# Reading a protein interface: a minibinder for acylphosphatase

Target, an acylphosphatase from Dothideomycetes: MTSKRISYTVKGEVQGVSFRYYTCKEARKVGVTGFVTNASDGTVQGEAQGDENAIEDFLHYLHKGPSAASVTGVEQSDMATKADENGFSQK

Starting design, an 88-residue minibinder: NNNNMDEAEAERELEKLLDEFKRIVREYLGDYADDPDVDYELVYESMLEDLREYAEKGLSREEIMEIFRKDLRNLYGSIKAEAKKRNQ

Folding the sequences together gives this model.
Amino acid sequence: MTSKRISYTVKGEVQGVSFRYYTCKEARKVGVTGFVTNASDGTVQGEAQGDENAIEDFLHYLHKGPSAASVTGVEQSDMATKADENGFSQK
Amino acid sequence: NNNNMDEAEAERELEKLLDEFKRIVREYLGDYADDPDVDYELVYESMLEDLREYAEKGLSREEIMEIFRKDLRNLYGSIKAEAKKRNQ
């Protein structure tokens, strides 16, 4: 079982709708580590690490978002994994 | 020397501050304050990170509290929307 790490950017009407809170809840539920933040350009961004199925489930959530959000796109890029990362945080 | 009194007072004041934050959060969540789907540890974690960041940036206490209240109003709305979806 091989971990992978991604960086991601969520576009749309995604700030001011508790996107970070619900992203952390989902990340902890599916077993990914990393972080999520509100970027100054209006997007939600972060990094996520876990096995391939966990990352897939996490990305499916990002494409949907909480009920109040309107996600128009999710961009992702592979990146190097980090050793000994625990938890998923809001920044 | 009874210096332990000063340390106990400092710890008591910290506990009072934390209780005050918890009270404010529950006040804003209203009917959803006891909803088991609400992850209070996560709410408090994000609040503490934001408070630390804004204090380092030099925002006044009132500016920080206004942002905090706005974020709690948004959280309440989001929790309400998710709860309504579950009770279809």
């Amino acid at each position: 079982m091989t971990s992978k790490r991604i960086s991601y950017t969520v576009k749309g009407e995604v700030q001011g709708v508790s996107f970070r809170y619900y992203t952390c809840k989902e990340a902890r539920k599916v077993g990914v580590t990393g972080f999520v933040t509100n970027a100054s350009d209006g997007t939600v961004q972060g990094e996520a690490q876990g096995d391939e199925n966990a990352i897939e489930d996490f990305l499916h959530y990002l494409h949907k978002g909480p009920s109040a959000a309107s996600v128009t796109g999710v961009e992702q890029s592979d990146m190097a994994t980090k050793a000994d990362e625990n938890g998923f945080s809001q920044k | 020397n009874n210096n332990n009194m000063d340390e106990a007072e400092a710890e008591r004041e910290l506990e009072k501050l934390l209780d005050e934050f918890k009270r404010i959060v529950r006040e804003y969540l209203g009917d959803y304050a006891d909803d088991p789907d609400v992850d209070y540890e996560l709410v408090y974690e994000s609040m503490l990170e934001d408070l630390r960041e804004y204090a380092e940036k030099g925002l006044s206490r009132e500016e920080i509290m206004e942002i905090f209240r706005k974020d709690l109003r948004n959280l309440y709305g989001s929790i309400k929307a998710e709860a309504k979806k579950r009770n279809q």

The site combined helical target residues (Val17, Ser18, Arg20, Tyr21, Tyr22, Cys24, Lys25 and Arg28) with Asn38 in a strand and loop residues Gly16, Pro66, Ser67, Ala68, Gln90 and Lys91. The binder approached with its second and third helices and a loop carrying Asp37 and Asp39. All structures and binding outcomes here were computed, and none was measured.

Each mutant carried substitutions in the binder and was compared with its parent, the best design up to that point.

## 1. Position 75

With phenylalanine in place of Leu75, predicted affinity was essentially unchanged. Leucine, on the binder's third helix, rested against the target's Tyr21, and phenylalanine did the same. Either hydrophobic side chain apparently served, and the ring added no new partner. The starting design remained the parent.

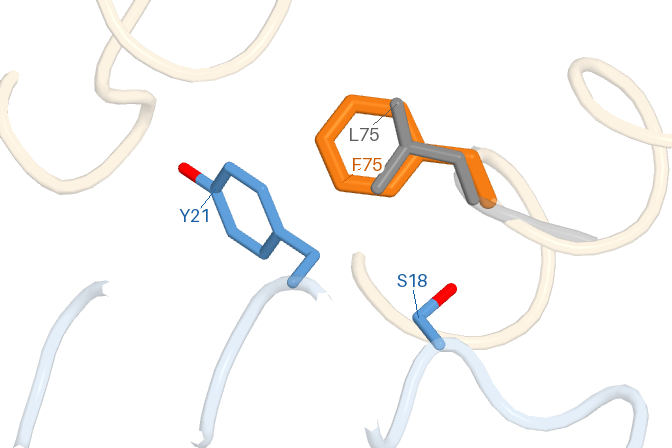
Phenylalanine in place of Leu75 near the target's Ser18 and Tyr21, with the old side chain gray, the new one orange and target residues blue. Only one of the repeated predictions is pictured each time, with dashes for its possible hydrogen bonds; the discussion ignores those that don't recur across predictions.

## 2. Position 79

Phenylalanine in place of Ile79 lowered predicted affinity. The isoleucine, a turn further along the third helix, only grazed the target's Tyr22, and the mutant could not be placed reliably on the target. A light contact need not mean spare room, and the ring may have been too bulky. The parent was kept.

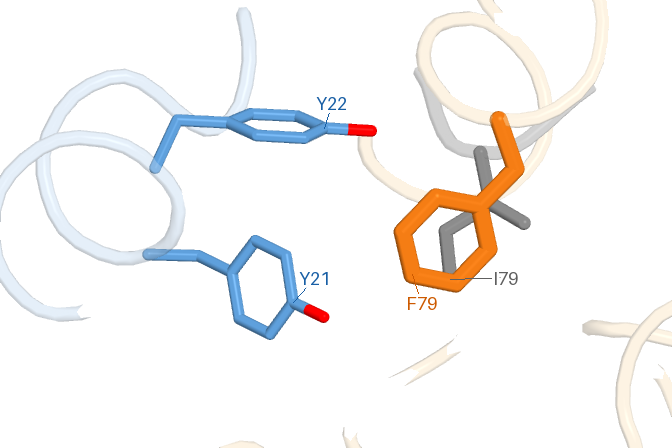
Phenylalanine in place of Ile79, beside the target's Tyr21 and Tyr22.

## 3. Positions 50, 75 and 81

Valine in place of Asp50, tyrosine in place of Leu75 and valine in place of Ala81 gave a large predicted loss. In the parent, Asp50 on the second helix formed a salt bridge with the target's Arg20, Leu75 met Tyr21, and Ala81 on the third helix brushed Ser67. The mutant had no trustworthy binding arrangement and was dropped. Valine cannot pair with a charge, but any of the substitutions could have contributed.

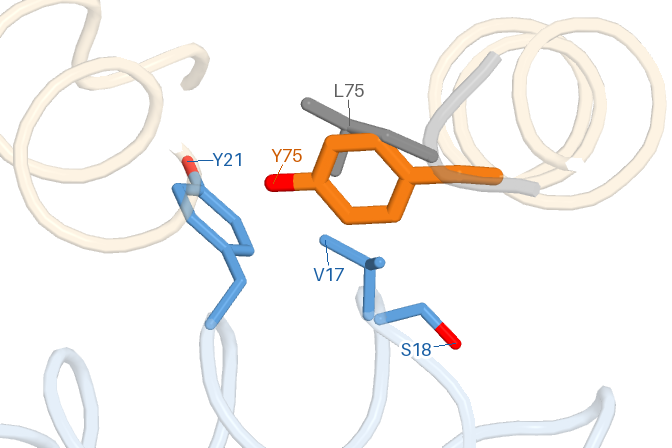
Tyrosine in place of Leu75, with the target's Val17, Ser18 and Tyr21.

## 4. Positions 42 and 75

With valine in place of both Leu42 and Leu75, predicted affinity fell sharply. Leu42, on the second helix, had nestled against the target's Tyr21, Cys24 and Lys25 while its backbone hydrogen-bonded to Gln90. Leu75 had also reached Tyr21. The mutant's contacts were uncertain, but valine is shorter and less comfortable in a helix, so it may have left gaps around that ring. The parent stood.

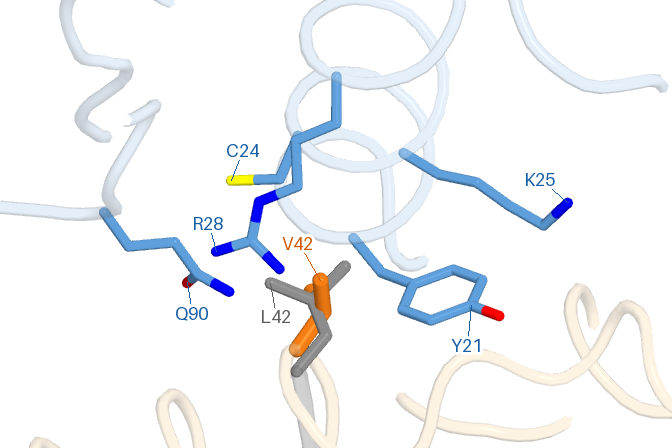
Valine in place of Leu42, among the target's Tyr21, Cys24, Lys25, Arg28 and Gln90.

## 5. Positions 46, 74 and 82

The mutant with threonine in place of Ser46, glutamine in place of Asn74 and aspartate in place of Glu82 ranked about level with its parent. On the second helix, serine had touched only the target's Gln90, whereas threonine hydrogen-bonded to it and also reached Val17 and Arg20. On the third helix, Gln74 lay against the target's Ala68, giving up asparagine's hydrogen bond to the Gly16 backbone. Asp82 stayed against Tyr22 and hydrogen-bonded to it, losing glutamate's bonds to Ser67.

The binder's Met47 and Asp71 also gained contact with the target's Val17, and Leu75 with Ser18. Gains and losses may have cancelled, and the parent was retained.

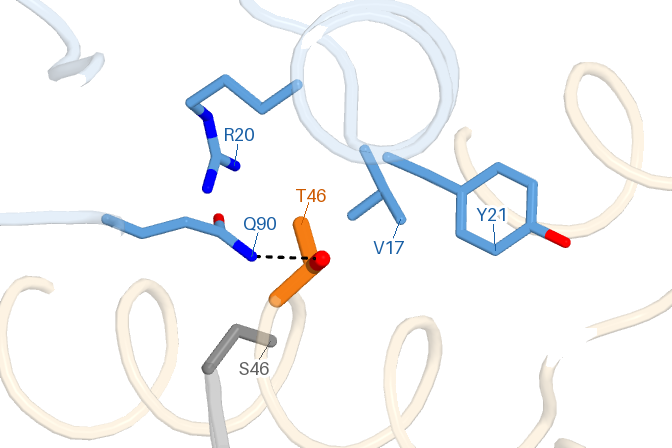
Threonine in place of Ser46, with the target's Val17, Arg20, Tyr21 and Gln90.

## 6. Positions 43, 78 and 85

Tyrosine in place of Val43, valine in place of Ser78 and glycine in place of Lys85 brought a predicted loss. Tyr43, on the second helix, kept valine's contact with the target's Tyr21 and added Val17. On the third helix, Val78 still met Tyr22 but lacked serine's hydrogen bond to the Val17 backbone, and Gly85 lost lysine's faint contact with Ser67.

The binder's Ser46, Met47 and Asp71 newly touched the target's Val17, while Asn74 lost its bond to Gly16. Extra contact was not enough, perhaps because tyrosine crowded the interface or glycine loosened the helix. The mutant was set aside.

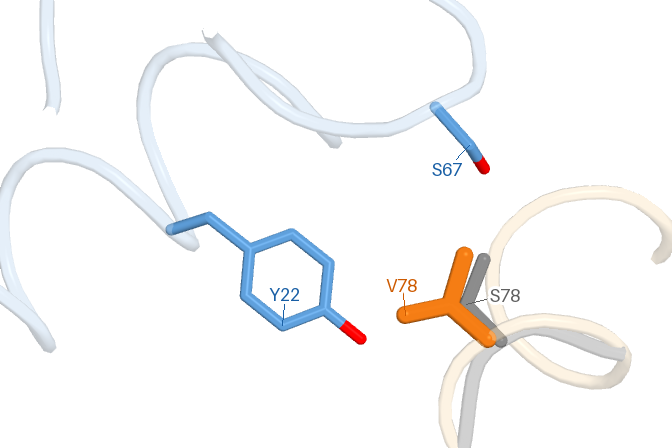
Valine in place of Ser78 near the target's Tyr22 and Ser67, with the old binder laid onto the new pose.

## 7. Positions 81 and 82

Predicted affinity fell with proline in place of Ala81 and methionine in place of Glu82. Ala81 had scarcely met the target's Ser67, while Glu82 had hydrogen-bonded to it and leaned on Tyr22. No dependable complex emerged. Proline tends to break helices and methionine is a poor hydrogen-bond partner, so either could have been responsible. Neither was kept.

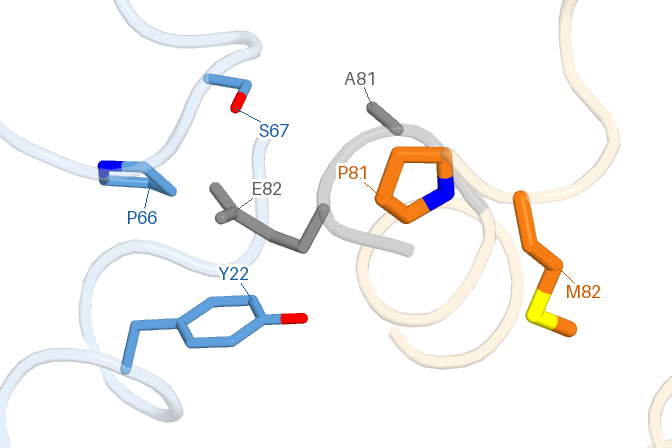
Proline in place of Ala81 and methionine in place of Glu82, laid onto the parent's pose near the target's Tyr22, Pro66 and Ser67.

## 8. Position 43

With tryptophan in place of Val43, the mutant ranked lower. Valine had sat against the target's Tyr21, whereas the mutant's placement was doubtful. Together with the earlier tyrosine mutant, this suggested too little room for a large ring. Valine stayed.

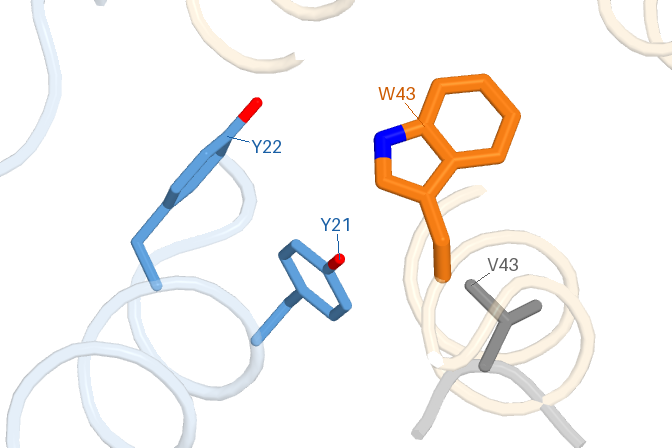
Tryptophan in place of Val43, beside the target's Tyr21 and Tyr22.

## 9. Position 50

Threonine in place of Asp50 produced a predicted loss. Aspartate had paired with the target's Arg20, and without it no convincing arrangement was found. Threonine is polar but uncharged, so this lone substitution suggested that the negative charge mattered, consistent with the earlier valine mutant. The parent was unchanged.

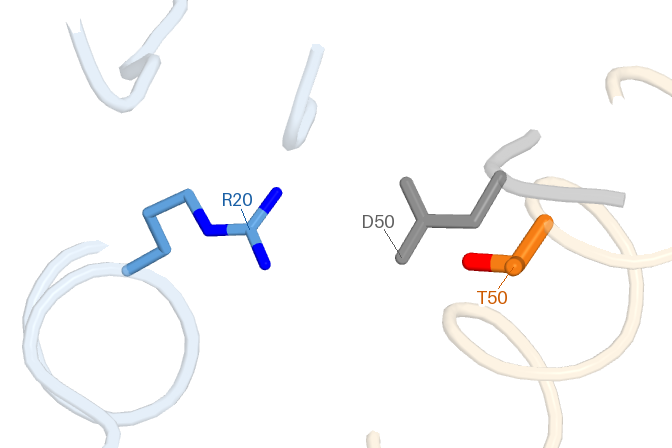
Threonine in place of Asp50, laid onto the parent's pose beside the target's Arg20.

## 10. Positions 39 and 75

With glycine in place of Asp39 and tyrosine in place of Leu75, predicted affinity was far lower. From the binder's loop, Asp39 had lain against the target's Tyr21 and Lys25 and made a backbone hydrogen bond to Tyr21, a residue Leu75 also touched. The mutant could not be positioned with confidence and was discarded. Glycine may have loosened the loop. Alternatively, since phenylalanine was tolerated at 75, tyrosine's extra hydroxyl may have fitted poorly.

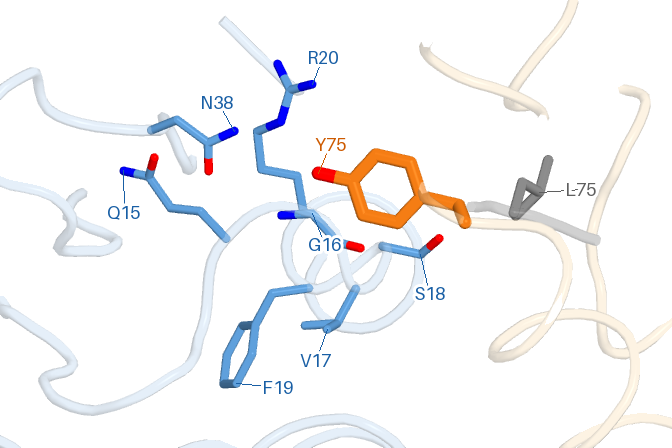
Tyrosine in place of Leu75, laid onto the parent's pose near the target's Gln15 to Arg20 and Asn38.

## 11. Positions 46 and 82

With threonine in place of Ser46 and asparagine in place of Glu82, predicted affinity rose. Threonine again hydrogen-bonded to the target's Gln90 and extended to Val17 and Arg20, plausibly helped by its extra methyl group. The shorter Asn82 stayed against Tyr22 and exchanged the Ser67 hydrogen bonds for one to that tyrosine. The binder's Met47 and Asp71 gained contact with the target's Val17, while Asn74 lost its bond to Gly16.

These contacts closely resembled those of mutant 5, so they did not explain the different outcomes, and neither substitution could be credited alone. This mutant became the parent.

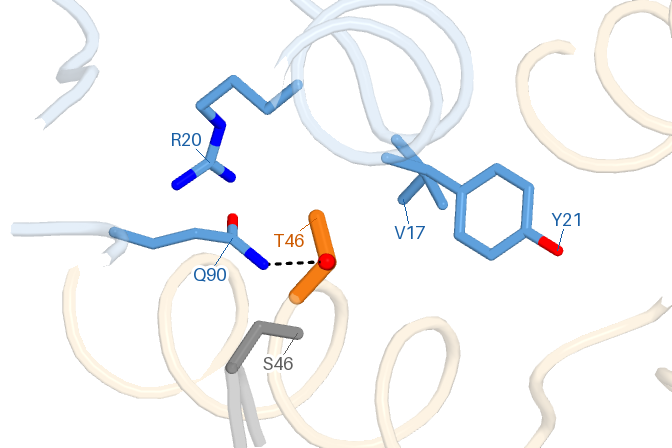
Threonine in place of Ser46, facing the target's Val17, Arg20, Tyr21 and Gln90.

## 12. Positions 43, 81 and 82

Isoleucine in place of Val43, glutamate in place of Ala81 and aspartate in place of Asn82 gave a predicted gain. Ile43 kept the contact with the target's Tyr21, Glu81 met Ser67 more fully than alanine had, and Asp82 preserved both the contact and the hydrogen bond with Tyr22. Isoleucine may have filled space more snugly, and a carboxylate is a strong acceptor for a tyrosine hydroxyl. Their separate effects were unknown, and all three were carried forward.

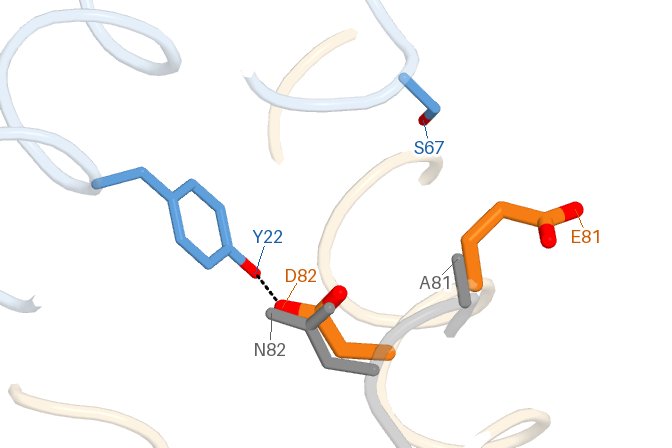
Aspartate in place of Asn82 and glutamate in place of Ala81, with the target's Tyr22 and Ser67.

## 13. Position 78

Alanine in place of Ser78 raised predicted affinity. In this parent, serine touched the target's Tyr22 and hydrogen-bonded to Ser18, Ser67 and the Ala68 backbone. Alanine kept only the Tyr22 contact, and the binder's Ile79 now settled against that ring too.

Hydrogen bonds at an interface must repay the cost of shedding water, and these may not have done so. Alanine also favors helices and is smaller than the valine tried earlier, so it may have allowed a closer fit. This mutant became the parent.

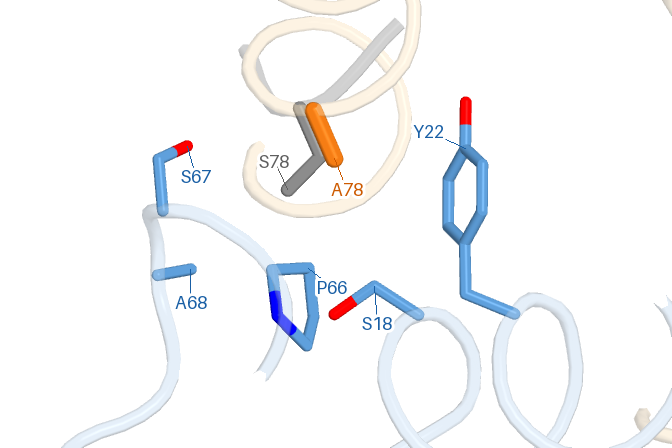
Alanine in place of Ser78, among the target's Ser18, Tyr22, Pro66, Ser67 and Ala68.

## 14. Positions 26, 68 and 81

The mutant with lysine in place of Arg26, methionine in place of Phe68 and alanine in place of Glu81 ranked lower. Position 26, on the binder's first helix, made no lasting target contact either way. On the third helix, Phe68 had pressed against the target's Val17, which methionine only skimmed. Ala81 lost what was by then a slight contact with Ser67, and the binder's Asp82 lost its hydrogen bond to Tyr22. Weakening near either Val17 or Tyr22 could have accounted for the loss, and the parent was kept.

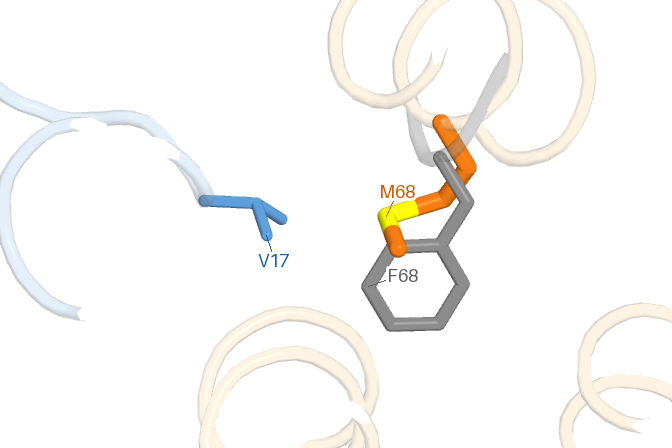
Methionine in place of Phe68, beside the target's Val17.

## 15. Positions 53 and 75

A large predicted loss followed asparagine in place of Glu53 and lysine in place of Leu75. Glu53, on the second helix, had only brushed the target's Asn38, whereas Leu75 lay against Ser18 and Tyr21. The mutant's binding geometry was unresolved. Burying a charge where leucine had been was the likelier cause, although it was not tested alone. The parent stood.

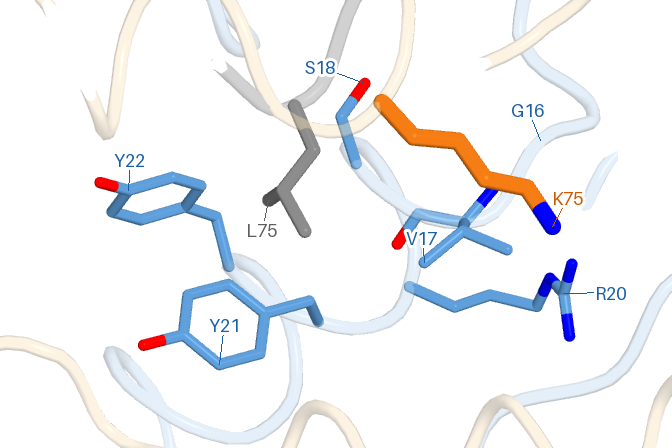
Lysine in place of Leu75, laid onto the parent's pose near the target's Gly16, Val17, Ser18, Arg20, Tyr21 and Tyr22.

## 16. Positions 42, 53 and 74

With phenylalanine in place of Leu42, proline in place of Glu53 and tyrosine in place of Asn74, predicted affinity fell steeply. In the parent, Leu42 fitted against the target's Tyr21, Cys24 and Lys25, Glu53 grazed Asn38, and Asn74 touched Ala68. The mutant gave no reliable complex and was dropped. The rings may have crowded the interface, or proline may have distorted the second helix.

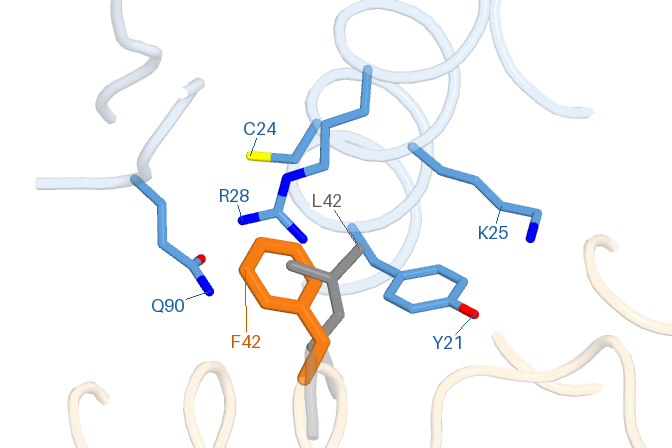
Phenylalanine in place of Leu42, with the target's Tyr21, Cys24, Lys25, Arg28 and Gln90.

## The best design and what the target wants

Mutant 13 was the best overall, with a confidently modelled interface and far higher predicted affinity than the starting design. It carried Ile43, Thr46, Ala78, Glu81 and Asp82.

Final sequence: NNNNMDEAEAERELEKLLDEFKRIVREYLGDYADDPDVDYELIYETMLEDLREYAEKGLSREEIMEIFRKDLRNLYGAIKEDAKKRNQ

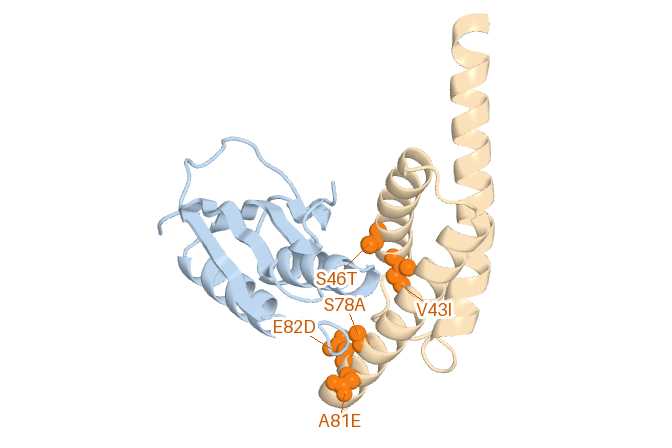
The whole final complex, with the target pale blue, the binder pale orange and side chains that differ from the start as orange spheres.

The predictions favored hydrophobic side chains of moderate size around the target's Tyr21, supplied by the binder's Leu42, Ile43 and Leu75, with phenylalanine tolerated at 75. The binder's Asp37 and Asp39 added loop contacts with the target's Lys25 and Tyr21. Around the target's Val17, the favored design placed Thr46, Met47, Phe68 and Asp71, with the threonine also hydrogen-bonding to Gln90. The target's Tyr22 was best served by a small alanine at binder position 78, isoleucine at 79 and a short hydrogen-bonding side chain at 82. Its Arg20 favored a negative charge at binder position 50.

Single substitutions gave the clearest predicted support for Ala78 and for keeping Asp50, and argued against tryptophan at 43 and phenylalanine at 79. Less certainly, because they came in combinations, the predictions also disfavored replacing Leu42 or Phe68, putting tyrosine, valine or lysine at 75, glycine at 39, or proline in the contacting helices.